Target, the ribosomal silencing factor RsfS from Opitutales: MEFEEFSEELLNILKATVSALDDRKAEDLKILHVGHISSITDFFVLATGNSDPHLKALINSVARELKDLKVNLLGIDSEQGSGWAVIDAFDVIIHLFLPEQRQFYQLDDLWKDAEFVDPQRFLSVEAGS

Starting design, a 68-residue minibinder: QNEEKKRMSAIRISLVKIQAKHKASKEFNEAAEKALEEAEKLFAEYKASGGKSKELARKLIEIIKKLQ

This is the structural model for those sequences.
Amino acid sequence: MEFEEFSEELLNILKATVSALDDRKAEDLKILHVGHISSITDFFVLATGNSDPHLKALINSVARELKDLKVNLLGIDSEQGSGWAVIDAFDVIIHLFLPEQRQFYQLDDLWKDAEFVDPQRFLSVEAGS
Amino acid sequence: QNEEKKRMSAIRISLVKIQAKHKASKEFNEAAEKALEEAEKLFAEYKASGGKSKELARKLIEIIKKLQ
Repeated sequence: MEFEEFSEELLNILKATVSALDDRKAEDLKILHVGHISSITDFFVLATGNSDPHLKALINSVARELKDLKVNLLGIDSEQGSGWAVIDAFDVIIHLFLPEQRQFYQLDDLWKDAEFVDPQRFLSVEAGS
Repeated sequence: QNEEKKRMSAIRISLVKIQAKHKASKEFNEAAEKALEEAEKLFAEYKASGGKSKELARKLIEIIKKLQ
């Protein structure tokens, strides 16, 4: 998938999000490009945390990193105990799950025609960069 | 302007969650699937308006309430 059609601002949001989640040990990280098949948003980012406190830490880390980029988050839906939190960064929507909810809802199956983006593209830094 | 984008955000989070819950729960009927398809079309128009169409927001909220 080529990134040249996306603004640098959007790519920076994705990088900050993925880096924050990886730094806090989120599991099963997936990026779905859905802009061509849904009116909802351009990207979904999916990740799994192992407990409610872990989900809260993931939420706070992503929100802090995006705030540092001056990204105005449109909303956070994080009902305690639900096992499913959502962070809305406009063109990117982040879904954080406990393992049971991740398996139950299988959100990535809703968009089977989505283009998978390898998260390692945002985590890999070559020497000298 | 910020209020319009926040309303749009609440609507789309609700739509995504309802769609996922509908598929996972198997408690469905064709009317619910058709309502979700209509909601996707209405949301596309709503987003194209920049979240400014109060009429589209109202229609979307009505669909969301019926499906919850």

The site on RsfS spanned largely hydrophobic strands (Phe44, Leu74, Trp84, Val86, Ile93) that also carried Asp77 and Asp88, loops bearing Ile40 and Phe90, and a helical patch around Tyr105 and Leu110. The binder laid helix 1 across this surface, while helix 2 reached target Ser39 and Ile40.

All structures and binding effects described here were computed, not measured. Every substitution was made in the binder.

## Round 1: Arg12Tyr

Binder Arg12, in helix 1, formed a salt bridge with target Asp88, hydrogen-bonded to the backbones of Ile40 and Phe90, and packed against both and Ile93. Judged against the starting design, the Arg12Tyr variant's predicted hold was looser. Tyrosine touched target Ile40, Phe44 and Ile93, but this packing probably could not repay the lost salt bridge and hydrogen bonds. Arg12 stayed.

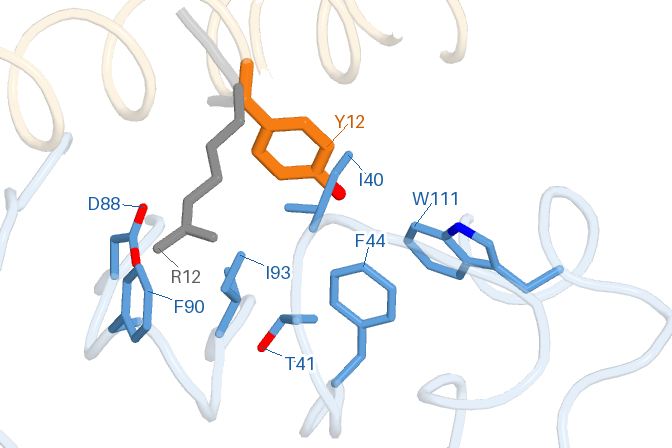
Arg12Tyr, with the old side chain gray, the new one orange, and target residues including Ile40, Asp88 and Phe90 blue. The close-ups each come from a single predicted structure, whose polar contacts are dashed; the description keeps to bonds found in a majority of the models.

## Round 2: Lys17Glu

Binder Lys17, in helix 1, paired with target Asp77, lay against Trp84 and hydrogen-bonded to its backbone. For Lys17Glu, expected binding was on par with the starting design's. Glutamate put a like charge near target Asp77 yet packed against Trp84 and Val86, suggesting that the salt bridge was dispensable. The substitution was not kept.

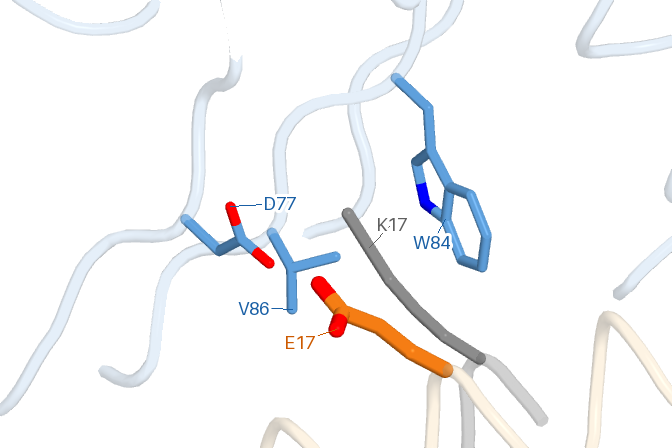
Lys17Glu beside target Asp77, Trp84 and Val86.

## Round 3: Val16Ile

Binder Val16, in helix 1, rested on target Phe44. Introducing Val16Ile was predicted to raise binding, and the variant became the best design so far. Isoleucine kept that contact and reached target Ile40 and His95. Its extra carbon probably filled spare room over the strands.

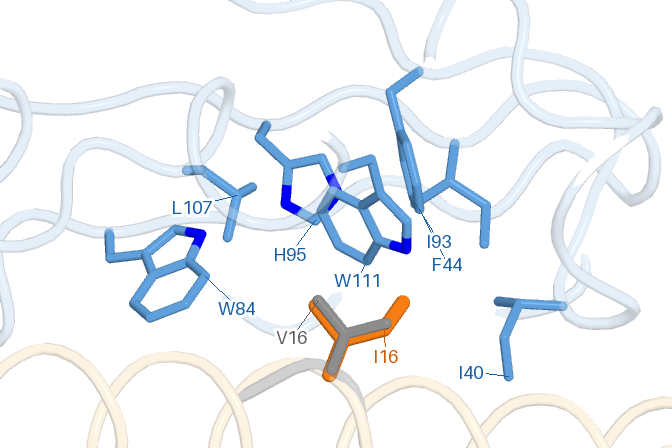
Val16Ile with target Ile40, Phe44 and His95.

## Round 4: Lys47Arg

Binder Lys47, in helix 2, only grazed target Ser39, Ile40 and Thr41. Against the best design so far, the Lys47Arg variant's modelled hold was neither firmer nor looser. Arginine formed salt bridges with target Asp42 and Asp91, touched Thr41 and hydrogen-bonded to the Ser39 backbone. The cost of shedding water may have offset these gains. Lys47 stayed.

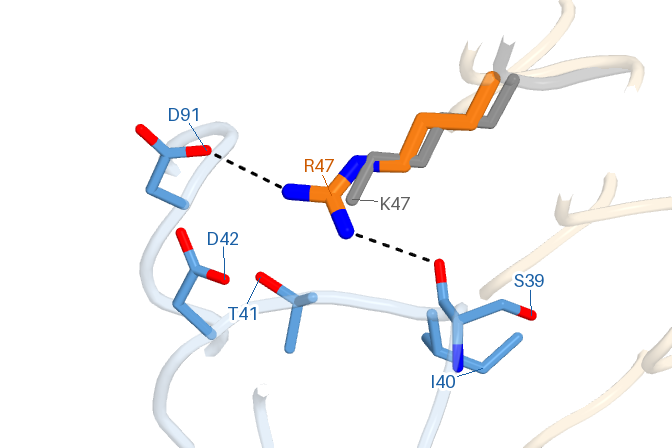
Lys47Arg near target Ser39, Asp42 and Asp91.

## Round 5: Ala24Glu

Binder Ala24, in helix 1, touched target Phe104. For Ala24Glu, expected binding was weaker than that of the best design so far, so it was dropped. Glutamate still met Phe104, but binder Lys17 lost its hydrogen bond to target Trp84. A larger, charged side chain may have fitted this aromatic patch poorly.

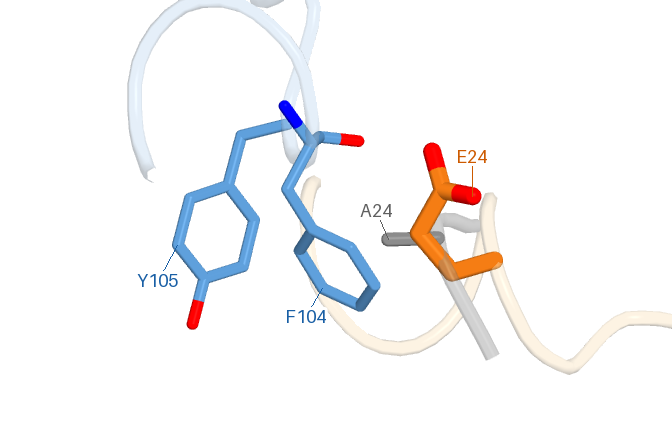
Ala24Glu beside target Phe104 and Tyr105.

## Round 6: Arg12Phe

Binder Arg12 still linked target Asp88 with the Ile40 and Phe90 backbones. Introducing Arg12Phe lowered predicted binding sharply, and it was discarded. Phenylalanine touched only target Ile40 and Phe44, and binder Ile16 lost contact with Ile40. As with tyrosine, the ring apparently could not replace arginine's charge and hydrogen bonds.

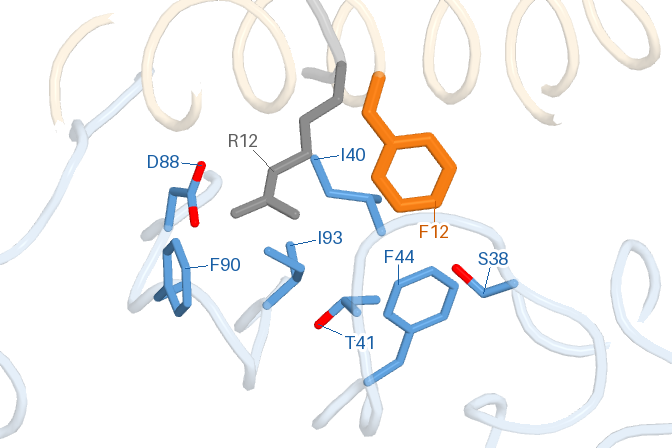
Arg12Phe with target Ile40, Phe44 and Asp88.

## Round 7: Ala24Ile

Binder Ala24 presented its methyl group to target Phe104. Compared with the best design so far, the Ala24Ile variant's computed hold was looser. Isoleucine added target Tyr105, but binder Gln19 came away from target Leu110. With charged and hydrophobic replacements both losing ground, size seemed the likelier problem. Ala24 stayed.

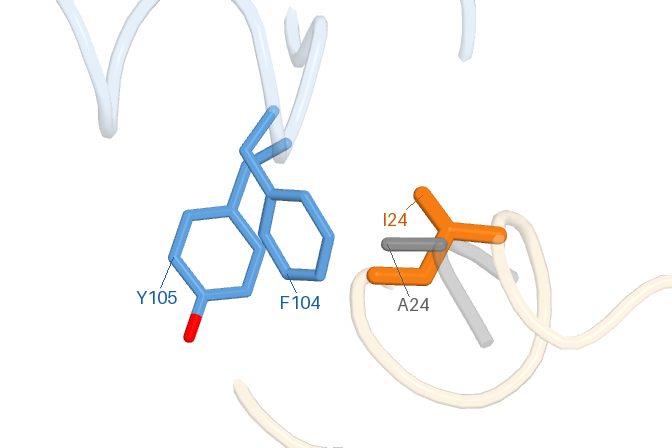
Ala24Ile beside target Phe104 and Tyr105.

## Round 8: Lys5Leu

Binder Lys5, early in helix 1, leaned on target Leu74. For Lys5Leu, expected binding was stronger than that of the best design so far, and it was carried forward with Val16Ile. Leucine touched the same residue, so the contacts alone did not explain the gain. An uncharged, hydrophobic partner may simply have suited Leu74 better.

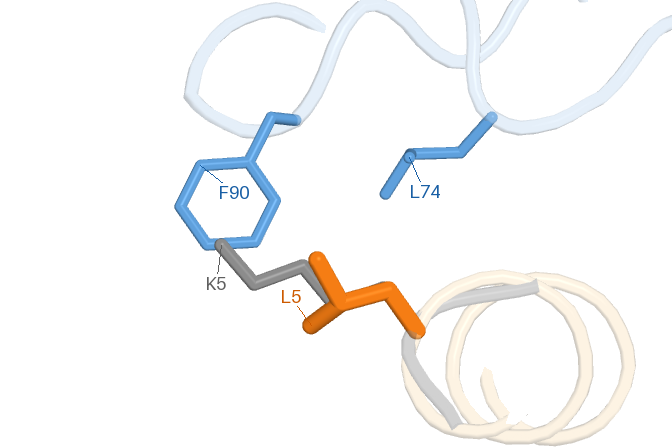
Lys5Leu near target Leu74 and Phe90.

## Round 9: Gly50Lys

Binder Gly50 sat in a loop with no lasting target contact. Introducing Gly50Lys left predicted binding intact. Lysine likewise found no steady partner, and new packing between binder Ser9 and target Asp88 brought no evident benefit. Gly50 was retained.

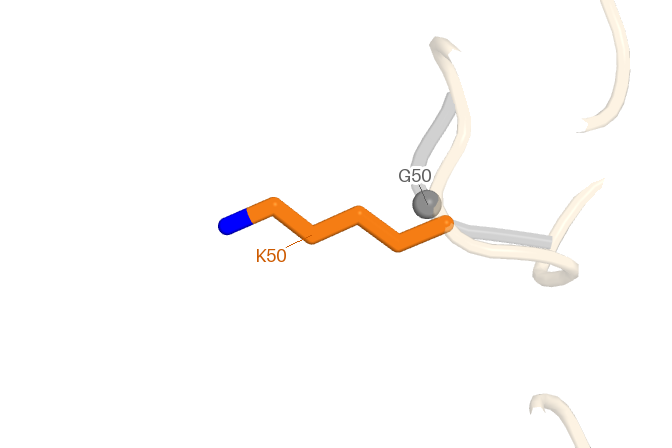
Gly50Lys, with no target residue close enough to draw.

## Round 10: Ala20Ile

Binder Ala20, in helix 1, touched only target Trp84. Judged against the best design so far, the Ala20Ile variant's predicted hold was firmer, and the substitution joined Lys5Leu/Val16Ile. Isoleucine nestled among target Trp84, Tyr105, Leu107, Leu110 and Trp111. Filling this hydrophobic pocket probably outweighed nearby losses, including binder Lys17's hydrogen bond to the Trp84 backbone.

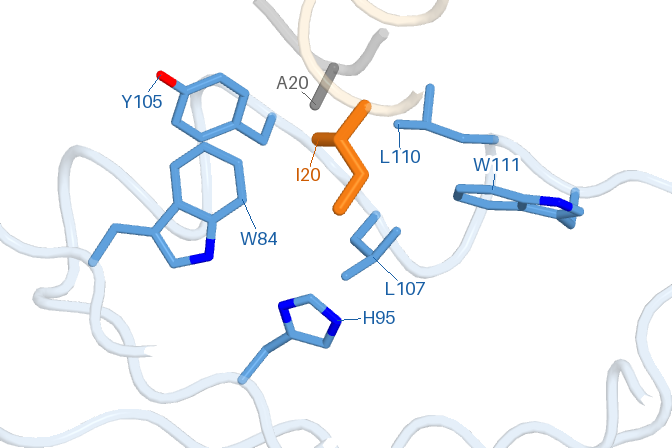
Ala20Ile among target Trp84, Tyr105, Leu107, Leu110 and Trp111.

## Round 11: Glu62Asp

Binder Glu62, in helix 3, made no persistent contact with RsfS. For Glu62Asp, expected binding matched that of the best design so far. Aspartate kept the charge and also lay away from the target, which probably explained the tie. It was not adopted.

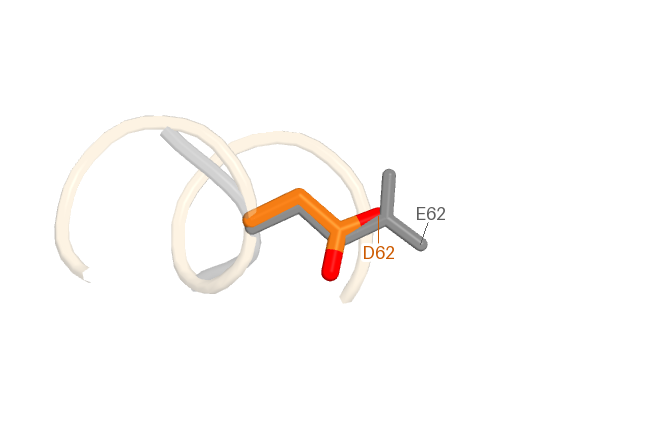
Glu62Asp, with no target residue within drawing range.

## Round 12: Lys17Tyr

Binder Lys17 now paired with target Asp77 and lay against Trp84 and Val86. Introducing Lys17Tyr was predicted to lower binding greatly, so Lys17 stayed. The variant could not be placed reliably on the target, leaving its contacts unknown. Since glutamate had been tolerated earlier, the bulky ring was a likelier cause than the lost charge.

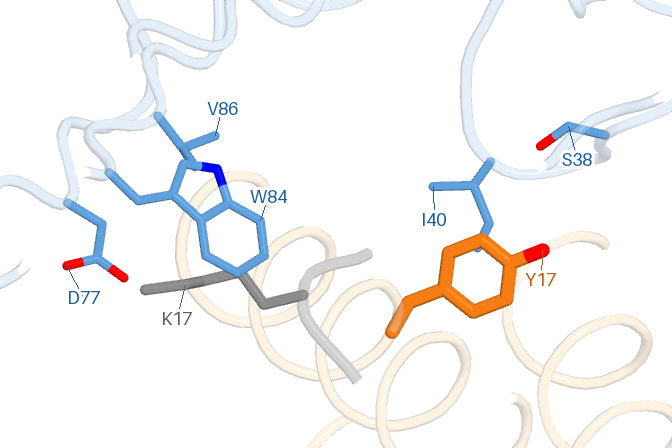
Lys17Tyr, laid onto the earlier design's pose, near target Asp77, Trp84 and Val86.

## Round 13: Gly50Lys

Binder Gly50, still without a steady target partner, was replaced again, now with Ile20 present. Against the best design so far, the Gly50Lys variant's modelled hold was neither firmer nor looser. Lysine again lay clear of the target and was not kept.

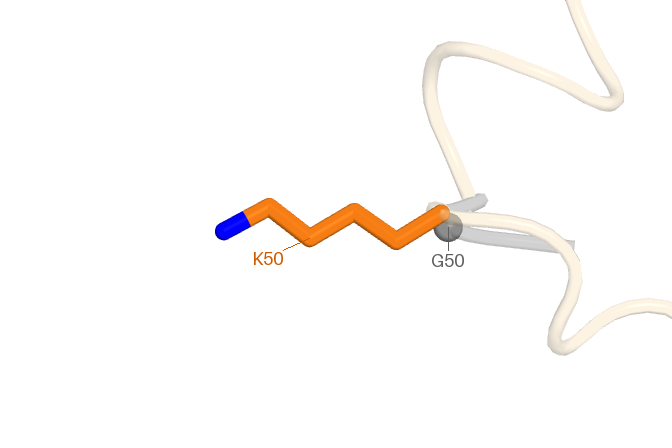
Gly50Lys, with no target residue near enough to show.

## Round 14: Ala44Gly

Binder Ala44, in helix 2, only brushed target Ser39. For Ala44Gly, expected binding was level with that of the best design so far. Glycine remained just as marginal, while binder Glu40 gained contacts with target Ser38 and Ser39. The methyl group seemed to matter little, and Ala44 stayed.

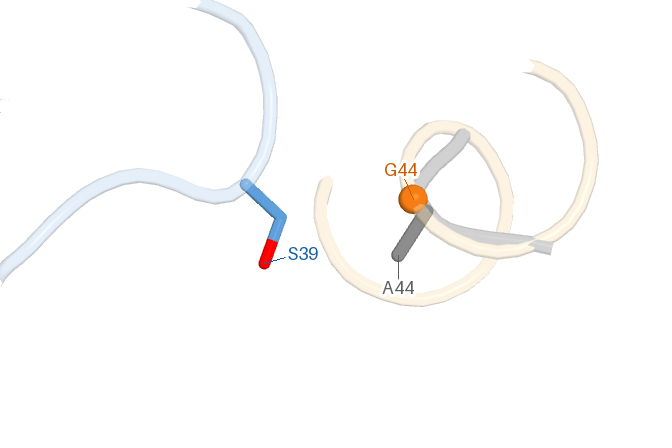
Ala44Gly beside target Ser39.

## Round 15: Lys23Val

Binder Lys23, in helix 1, lay across target Leu110 and Trp111. Introducing Lys23Val lowered computed binding steeply, and it was dropped. Valine kept Leu110 but lost Trp111. Lysine's long carbon chain probably supplied reach that valine lacked, and valine is also less favorable in helices.

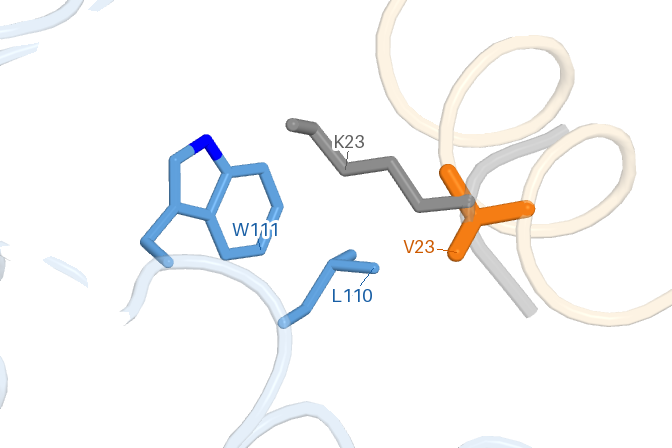
Lys23Val with target Leu110 and Trp111.

## Round 16: Glu40Gln

Binder Glu40, in helix 2, hydrogen-bonded to the target's Ser39 backbone and touched Ile40. Compared with the best design so far, the Glu40Gln variant's predicted hold was much looser. Glutamine bonded to Ser39 through its own backbone instead and lost target Ile40, while helix 1 lost packing against target Ile40, Gly75 and Leu110. The carboxylate may have helped seat the whole binder. Glu40 stayed.

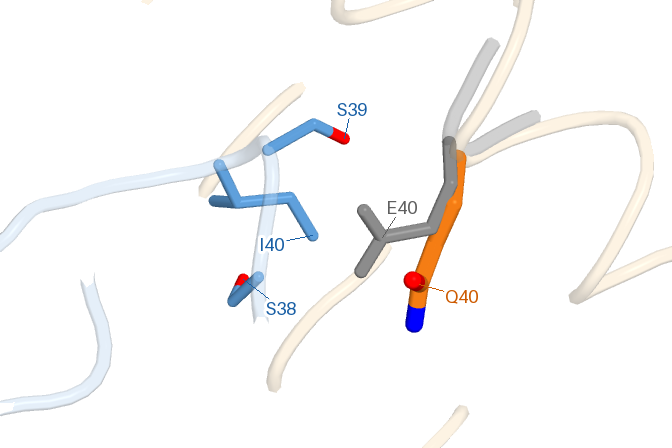
Glu40Gln beside target Ser38, Ser39 and Ile40.

## Round 17: Arg12Tyr

Binder Arg12 retained its salt bridge to target Asp88, its hydrogen bond to the Ile40 backbone, and packing against Ile40, Phe90 and Ile93. For Arg12Tyr, expected binding was far weaker than that of the best design so far, and it was discarded. Tyrosine kept only the packing against Ile40 and Ile93. The added hydrophobic contacts elsewhere had apparently not made arginine's polar interactions expendable.

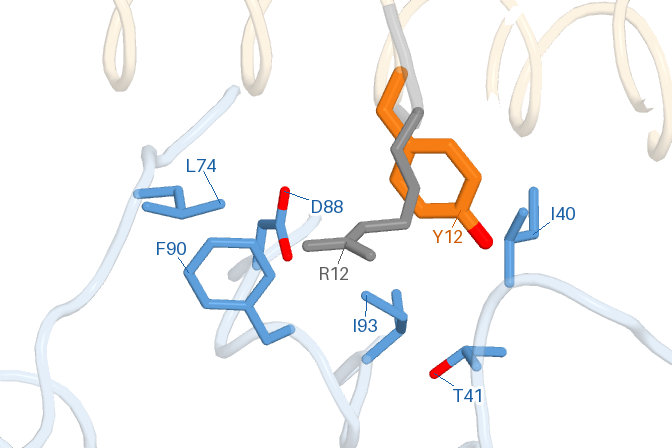
Arg12Tyr with target Ile40, Asp88, Phe90 and Ile93.

## What the predictions favored

The best design overall, Lys5Leu/Val16Ile/Ala20Ile: QNEELKRMSAIRISLIKIQIKHKASKEFNEAAEKALEEAEKLFAEYKASGGKSKELARKLIEIIKKLQ

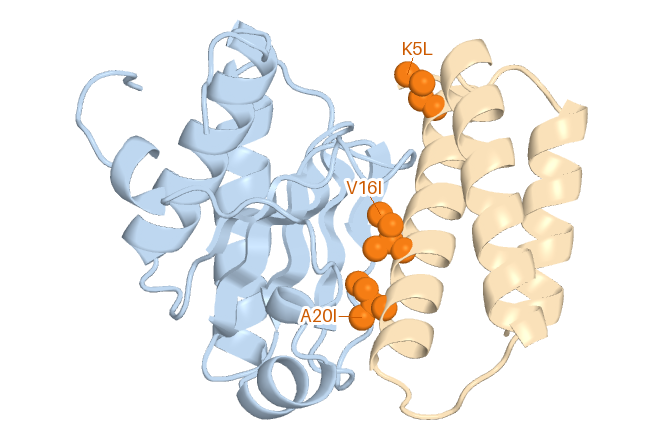
The final complex, with the target pale blue, the binder pale orange and the substituted side chains as orange spheres.

This design was predicted to bind far better than the start, with a confidently modelled interface carried mainly by helix 1. There the predictions favored aliphatic binder side chains: leucine at position 5, near target Leu74, isoleucine at 16, over target Ile40 and Phe44, and isoleucine at 20, in the pocket between target Trp84 and Trp111.

They also favored keeping binder Arg12 for target Asp88 and the Ile40 backbone, binder Glu40 for the target's Ser39 backbone, and the binder's long Lys23 for target Leu110 and Trp111.

The changes to avoid in the binder, by these predictions, were aromatic rings at 12, tyrosine at 17, valine at 23, glutamine at 40, and larger replacements for Ala24. Extra salt bridges from position 47, charge reversal at 17 and the substitutions tried at 44, 50 and 62 offered no predicted gain.